# Designing a minibinder against an SCP2 domain protein

The target is an SCP2 domain-containing protein from Methanomassiliicoccales, and the sequence used here may be one domain of it. The site lies mostly in the C-terminal part of this sequence, where helices, loops and a short stretch of strand mix hydrophobic side chains with charged ones.

Target sequence: MTVRPQLEDTIAKFHKKVEKDAELKKELQGVTKKVNINLCTETYCFTLKDAKVEGFTEGLYDTSDIVIESDCQTVADLYSGKMKVMKAWALRKIRLKGSLEDVMKLRKFF

Starting binder, a helical design of 92 residues: SDKEFVERFLRRIVKVLPKYDDEDEEELLPAFLPRIQDTIREVRKKTKPDSPESREAIRRALRKFVSRMSILFRLLYGPAELEELEEIAESV

Computed backbone of the complex, before any changes:
């Protein structure tokens, strides 16, 4: 099982949401942040630059500003509605690393 | 009791979560308890159960739990709903 299609769809939706949110779009101008997504059996990374997600690919940066840690089953369950994010966090099935300021730049991603 | 105090606090947290109803309480409360129980166990090594010292240490642990949760809460629900969560943490 892979969650890459769901992540790509989320990225597309994020771009649409940012275009409709002038305050967020303005906040992201001049901002460059690296994001790692470690799902154990699948790894992804991308760069958020000037309100756009660039370079989404398999793999991890050596260092990043934001790290999302989980596993593919949990993420699949979140997308299907079988799991809620707060429950996944309480059960330690999802972890979000980064400064509050940096993480909030991804608020429309969720 | 200290156990009842923790359970009342967690029930208040679940009830302020957006889009949650009484059915979600049955799923979330058991998920939250283990995250706090390890911290409470460490506190109880140093205090008498159900004492004022135990209760104050538990309050500190609950405030720390809320602090850790608030980043994710703010991300999911926004700052307006976060104020309710922070009020509960301060009211203990």
């Amino acid at each position: 099982m892979t969650v890459r299609p769901q992540l790509e769809d989320t990225i597309a939706k994020f771009h649409k949401k940012v275009e409709k949110d002038a305050e967020l779009k303005k906040e992201l101008q001049g901002v460059t942040k690296k994001v790692n997504i470690n799902l154990c059996t699948e790894t992804y990374c991308f760069t958020l630059k000037d309100a756009k997600v660039e370079g989404f690919t398999e793999g991890l940066y050596d260092t990043s500003d934001i790290v999302i840690e989980s596993d593919c089953q949990t993420v699949a369950d979140l997308y299907s509605g079988k799991m809620k994010v707060m429950k996944a966090w309480a059960l330690r099935k999802i972890r979000l690393k980064g400064s509050l300021e940096d993480v909030m730049k991804l608020r429309k991603f969720f | 009791s200290d156990k009842e105090f923790v359970e009342r606090f967690l029930r208040r947290i679940v009830k302020v979560l957006p889009k949650y109803d009484d059915e979600d309480e049955e799923e979330l409360l058991p998920a939250f308890l283990p995250r706090i129980q390890d911290t409470i166990r460490e506190v109880r090594k140093k205090t008498k159960p159900d004492s004022p010292e135990s209760r104050e240490a538990i309050r500190r642990a609950l405030r720390k739990f809320v602090s850790r949760m608030s980043i994710l809460f703010r991300l999911l629900y926004g700052p307006a709903e976060l104020e309710e969560l922070e009020e509960i943490a301060e009211s203990v």

Nothing here is measured: all structures and binding effects are a model's predictions. Each variant is built on and compared with the reference, the best design so far.

## Helix 1 and the end of helix 3

The first variant swaps L to Y at position 17, in binder helix 1. The starting design has no reliable placement on the target, so its residues have no assignable contacts. The predicted effect is negative. The variant's placement is also uncertain, leaving no structural explanation.

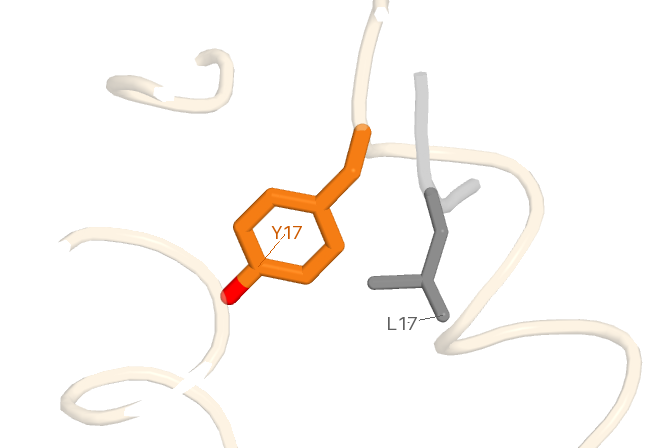
L to Y at position 17, old side chain gray and new orange, with the old binder laid onto the new pose; target residues, blue elsewhere, are too distant to draw. Throughout, dashed lines are the polar contacts of just the one model drawn; a bond that most other predictions lack is treated as absent in the text.

Swapping L to S at position 72, in helix 3, is predicted to diminish binding. The pose stays unresolved, so the cause is unknown.

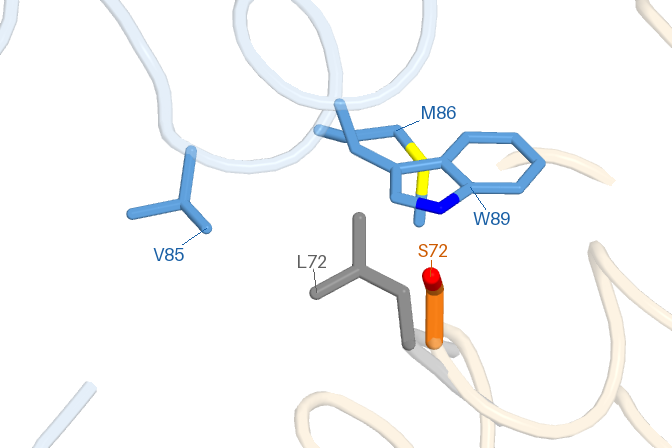
L to S at position 72, with target V85, M86 and W89.

Y to W at position 77 enlarges an aromatic residue in the loop after helix 3. This variant is predicted to bind more weakly, again without a dependable pose.

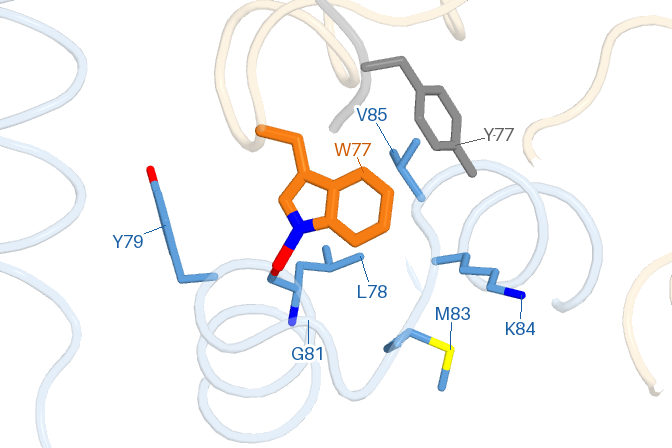
Y to W at position 77 near target L78, Y79, K84 and V85, with the old binder overlaid on the new pose.

R to L at position 74 removes a positive charge from helix 3. The predicted effect is negative, and there are no trustworthy contacts to interpret.

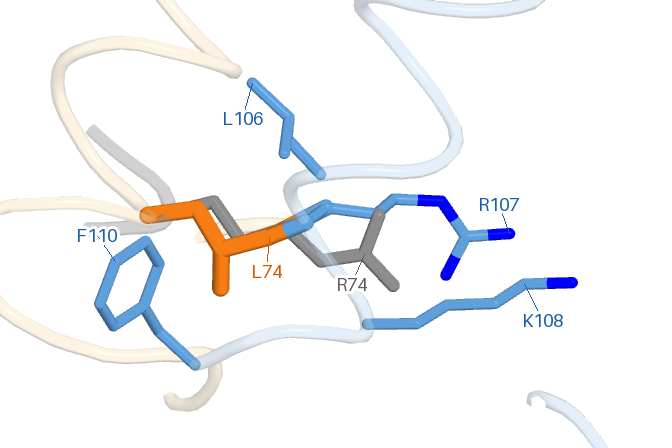
R to L at position 74 near target L106, R107, K108 and F110, with the old binder overlaid on the new pose.

L to K at position 75 adds a charge one residue along. It too is predicted to diminish binding, and the binder remains unplaced.

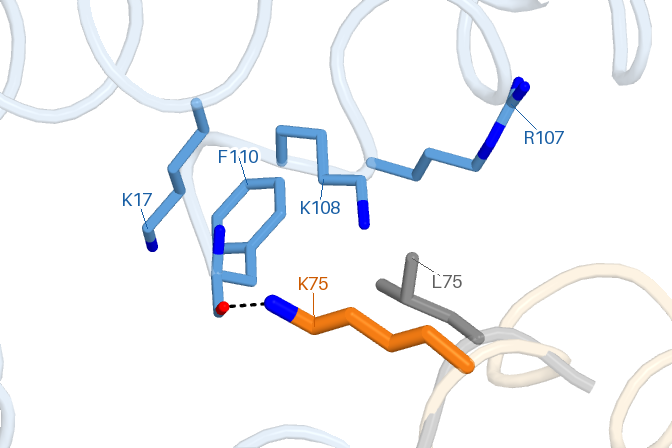
L to K at position 75 near target K17, R107, K108 and F110, with the old binder overlaid on the new pose.

L to Q at position 76 puts a neutral amide at the end of helix 3. The variant is predicted to bind far more tightly and becomes the reference. The complex now has a well-defined pose, in which binder Q76 hydrogen-bonds to the backbone of target L78, M83 and V85 and rests against L78, K84 and V85. Unlike leucine, glutamine can donate and accept hydrogen bonds through its side chain, which probably anchors the helix at this target loop.

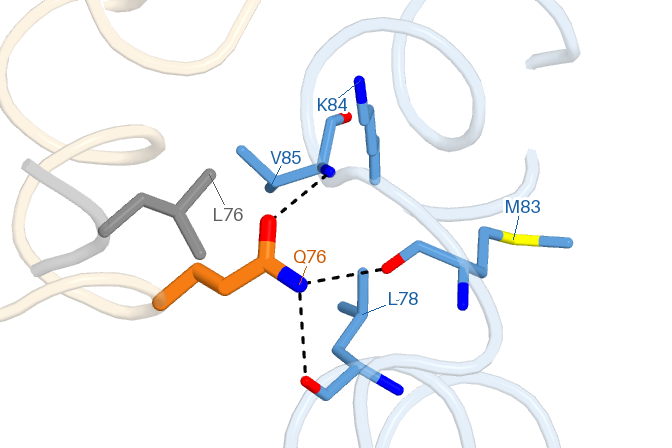
L to Q at position 76 near target L78, M83, K84 and V85, with the old binder overlaid on the new pose.

## Around target R92 and L100, and the binder's periphery

The next variant combines P to E at position 34, R to N at position 35 and S to A at position 67. In helix 2, P34 has no lasting target contact, while R35 hydrogen-bonds to the backbone of target W89 and A90 and lies against A90 and the like-charged R92. In helix 3, S67 touches target V103, M104 and R107. The combination is predicted to boost binding, and all three swaps carry forward.

Binder N35 keeps the bond to target A90 and forms one to R92, which also gains a salt bridge with binder D38. Binder E34 makes no consistent contact, A67 only grazes the serine's former partners, and helix 1 loses contacts with target K84 and V85 while gaining one with M86. Relief of repulsion between the arginines is a plausible reason, but no swap is tested alone.

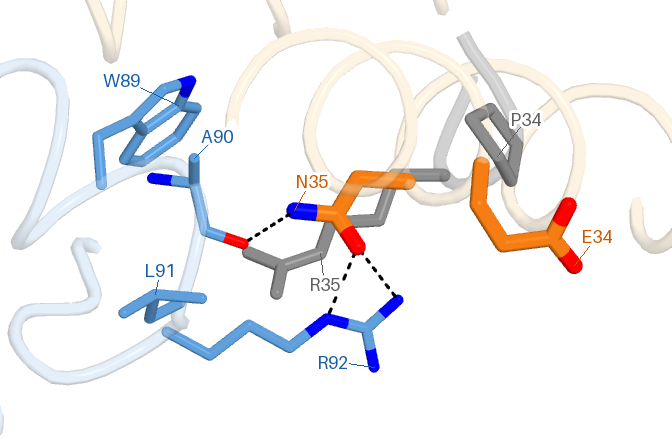
R to N at position 35 and P to E at position 34, with target W89, A90, L91 and R92.

K to L at position 64 replaces a helix 3 lysine that hydrogen-bonds to the backbone of target G98 and lies along L100 and V103. The predicted effect is negative. Leucine keeps the packing but cannot make the hydrogen bond, suggesting that lysine's polar tip contributes.

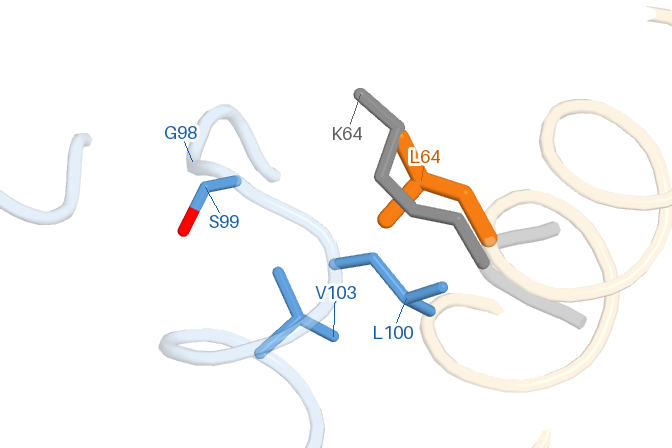
K to L at position 64, with target G98, S99, L100 and V103.

E to A at position 90 alters a helix 4 residue that does not steadily touch the target. Predicted binding is essentially unchanged, and the reference stays. Alanine makes no stable contact either, which likely explains the indifference.

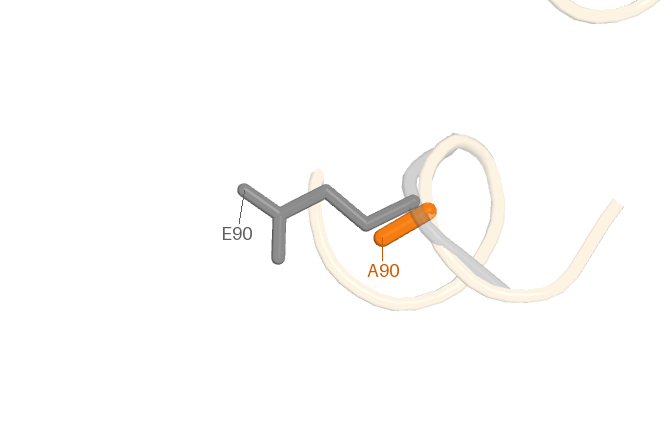
E to A at position 90, with no target residue near enough to draw.

## The face over target V85, M86 and W89

One variant joins E to W at position 25, F to T at position 65 and Q to R at position 76. Binder E25, in helix 2, has no regular partner; F65, in helix 3, sits against target W89; and Q76 bonds to the backbone of target L78, M83 and V85. The predicted effect is strongly negative. The new W25 reaches target M86 and T65 still touches W89, but R76 retains only the bond to L78. Arginine may fit the glutamine's niche poorly, although the other swaps could share the blame.

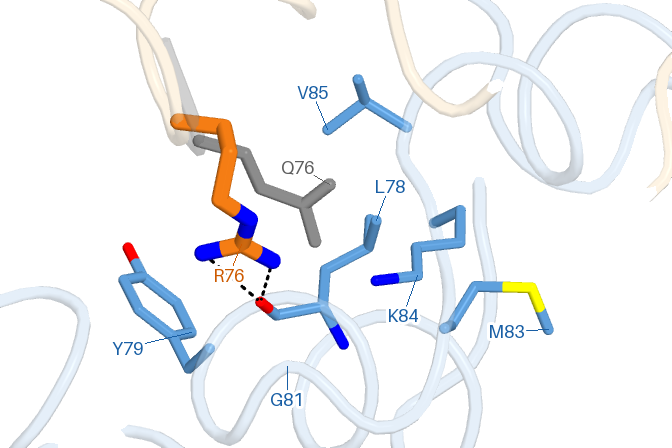
Q to R at position 76, with target L78, Y79, G81, M83, K84 and V85.

M to L at position 69 changes another helix 3 residue lying against target W89. This variant is predicted to bind much more weakly. Leucine still meets W89, but binder L28 loses target L91, and binder K64 and R68 lose their packing with target V103. A branched side chain may seat the helices differently from flexible, unbranched methionine.

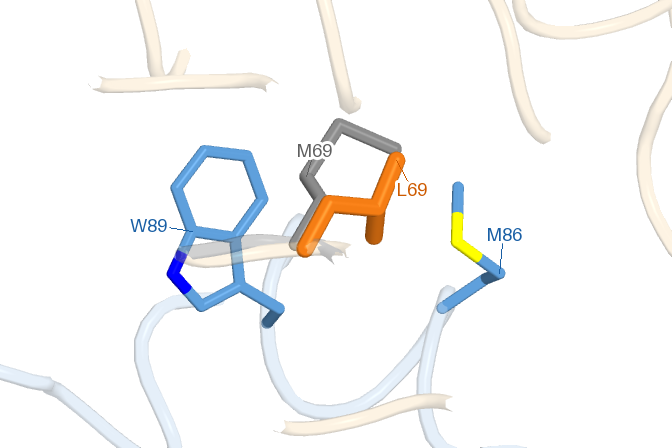
M to L at position 69, with target M86 and W89.

L to I at position 72 reshapes a side chain nestled among target W89, I94 and L96. The swap is predicted to diminish binding sharply, and the binder can no longer be placed reliably. Isoleucine branches nearer the backbone, which may suit neither this hydrophobic patch nor the helix.

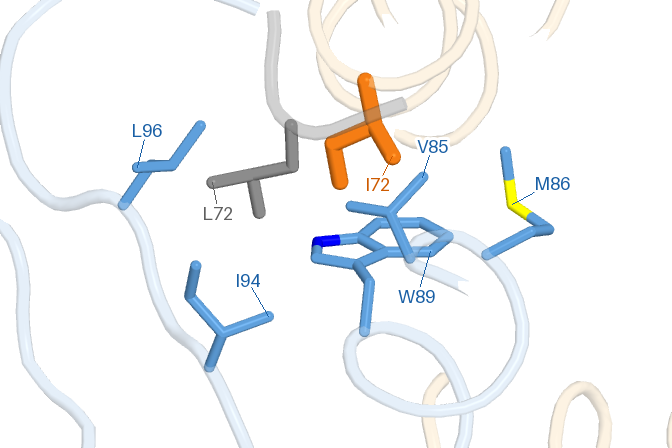
L to I at position 72, with target V85, M86, W89, I94 and L96.

M to L at position 69 next appears with R to Y at position 74 and Q to E at position 76. Binder M69 touches target W89, and Q76 holds the backbone around the target loop. Binder R74 contacts target F110 and bonds to its backbone, close to the like-charged K17. The predicted effect is strongly negative, with no credible pose left. Glutamate cannot donate hydrogen bonds to backbone carbonyls, which may contribute, but the position 69 swap is already costly alone.

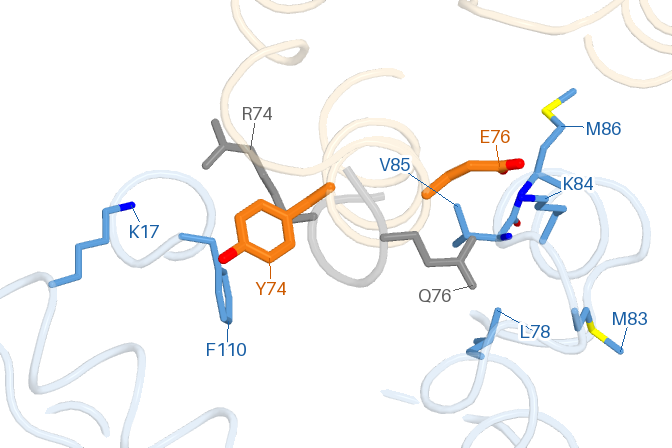
Q to E at position 76 and R to Y at position 74, laid onto the earlier design's pose near target K17, L78, M83, V85 and F110.

L to Y at position 17 is tried again, now with the leucine touching target M86. The swap is predicted to boost binding, and this variant becomes the reference. Tyrosine keeps that contact, binder D21 also reaches M86, and binder L28 and A31 meet target A90, though binder K64 loses target V103. Aromatic rings often pair well with methionine. Since the same swap is unfavorable in the starting design, its benefit probably depends on the interface established by the intervening swaps.

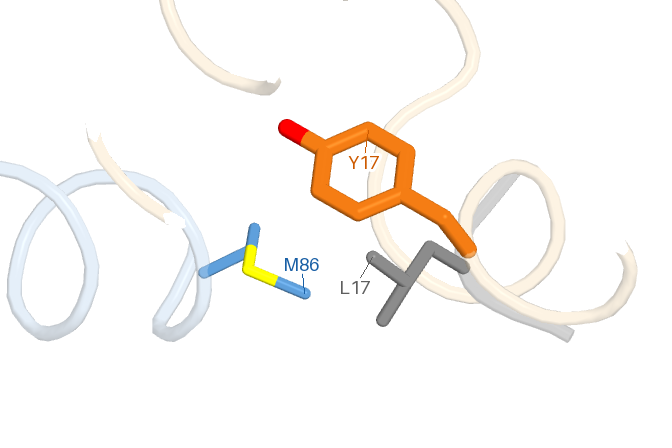
L to Y at position 17, with target M86.

## The middle of helix 3

Another variant combines E to A at position 42, R to K at position 68 and M to L at position 69. Binder E42, in helix 2, has no persistent contact; R68 lies across target W89, L96 and V103; and M69 touches W89. It is predicted to bind far more weakly. K68 and L69 keep those partners, K68 adds a bond to the target L96 backbone, and A42 stays unengaged. However, binder A31, L72 and F73 lose target A90, L96 and W89, respectively. Looser packing may be responsible, without implicating any one swap.

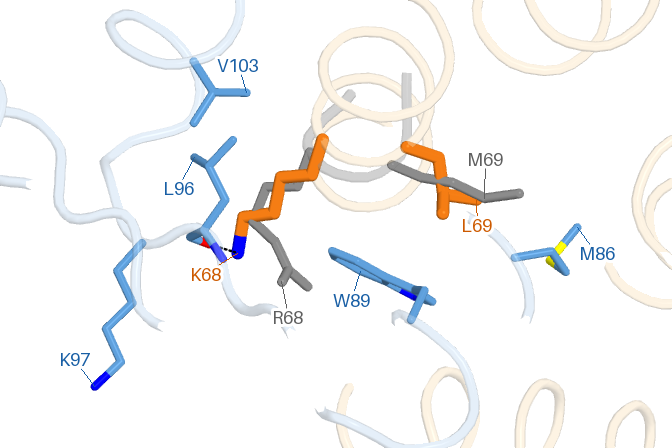
R to K at position 68 and M to L at position 69, with target M86, W89, L96, K97 and V103.

K to L at position 64 returns alongside F to L at position 65 and L to Q at position 82. Binder K64 bonds to the target G98 backbone and touches L100, F65 meets target W89, and L82, in helix 4, has no steady partner. Together the swaps are predicted to diminish binding greatly. L64 touches target L100 and V103 without the hydrogen bond, L65 remains against W89, and Q82 gains no partner. Losing both the bond and an aromatic neighbor for W89 may explain the drop, but the effects are not separated.

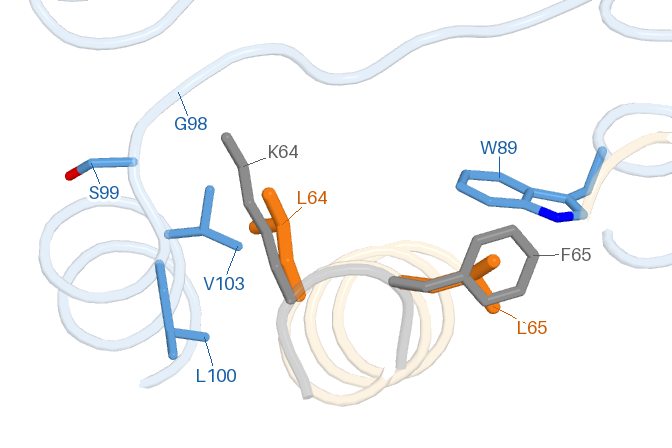
K to L at position 64 and F to L at position 65, with target W89, G98, S99, L100 and V103.

On its own, R to K at position 68 preserves the charge lying over target W89, L96 and V103. The predicted effect is strongly negative. Lysine retains these partners and bonds to the L96 backbone, while contacts elsewhere shift: binder E27 gains a salt bridge with target K87, but binder L28 loses target A90 and L91. Arginine's flat guanidinium group may cover the tryptophan better, though the contacts alone do not establish this.

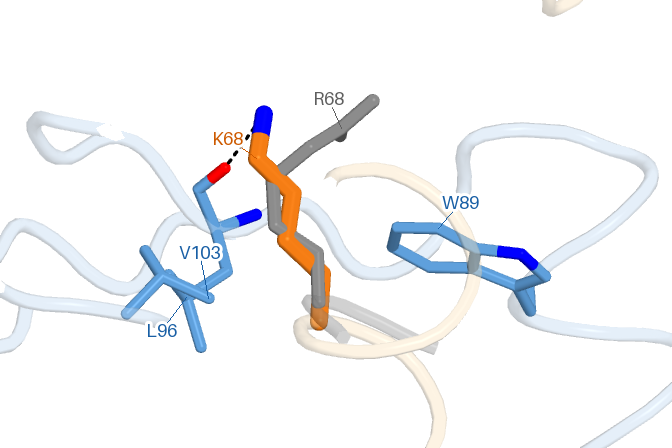
R to K at position 68, with target W89, L96 and V103.

M to L at position 69, beside target W89, is also tried alone on the reference containing Y17. It is again predicted to bind much more weakly. Leucine keeps the W89 contact and binder D24 gains a salt bridge with target K87, but binder F73 loses W89, and target A90 loses its contact with binder A31 and its bond to N35. As before, a small change in shape seems to disturb the wider interface.

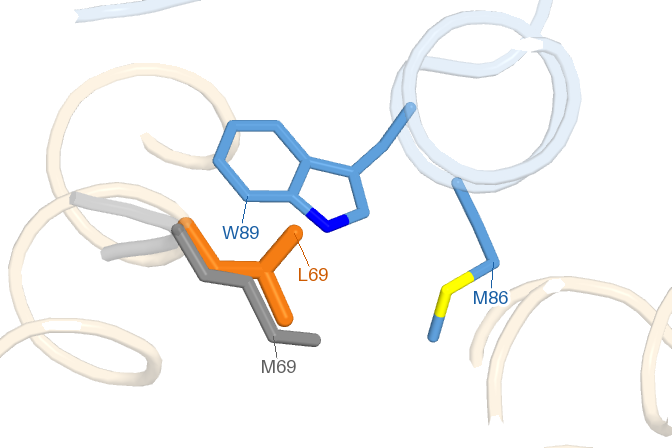
M to L at position 69, with target M86 and W89.

## The whole interface

The best design carries L to Y at position 17, P to E at position 34, R to N at position 35, S to A at position 67 and L to Q at position 76. It has a confidently modelled interface and is predicted to bind far more tightly than the start.

Final sequence: SDKEFVERFLRRIVKVYPKYDDEDEEELLPAFLENIQDTIREVRKKTKPDSPESREAIRRALRKFVARMSILFRLQYGPAELEELEEIAESV

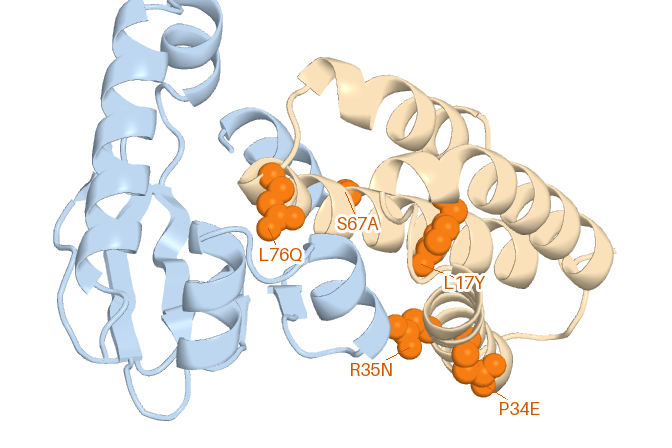
The final complex, with the target pale blue, the binder pale orange and side chains that differ from the start as orange spheres.

The predictions favor an interface carried by binder helix 3, with glutamine at position 76 bonding to the backbone of target L78, M83 and V85. Around target W89 they favor arginine at 68, unbranched methionine at 69 and leucine at 72, flanked by binder F65 and F73. Lysine at 64 supplies both packing and a bond to target G98. Once the binder is seated, tyrosine at 17 suits target M86. A neutral polar residue at 35 appears to suit target R92, although that evidence comes from a combined variant.

The predictions argue against leucine at 64 and, less directly, against a charged residue at 76. They especially disfavor the seemingly conservative swaps at 68, 69 and 72, where matching charge or hydrophobicity is not enough and side-chain shape appears to matter.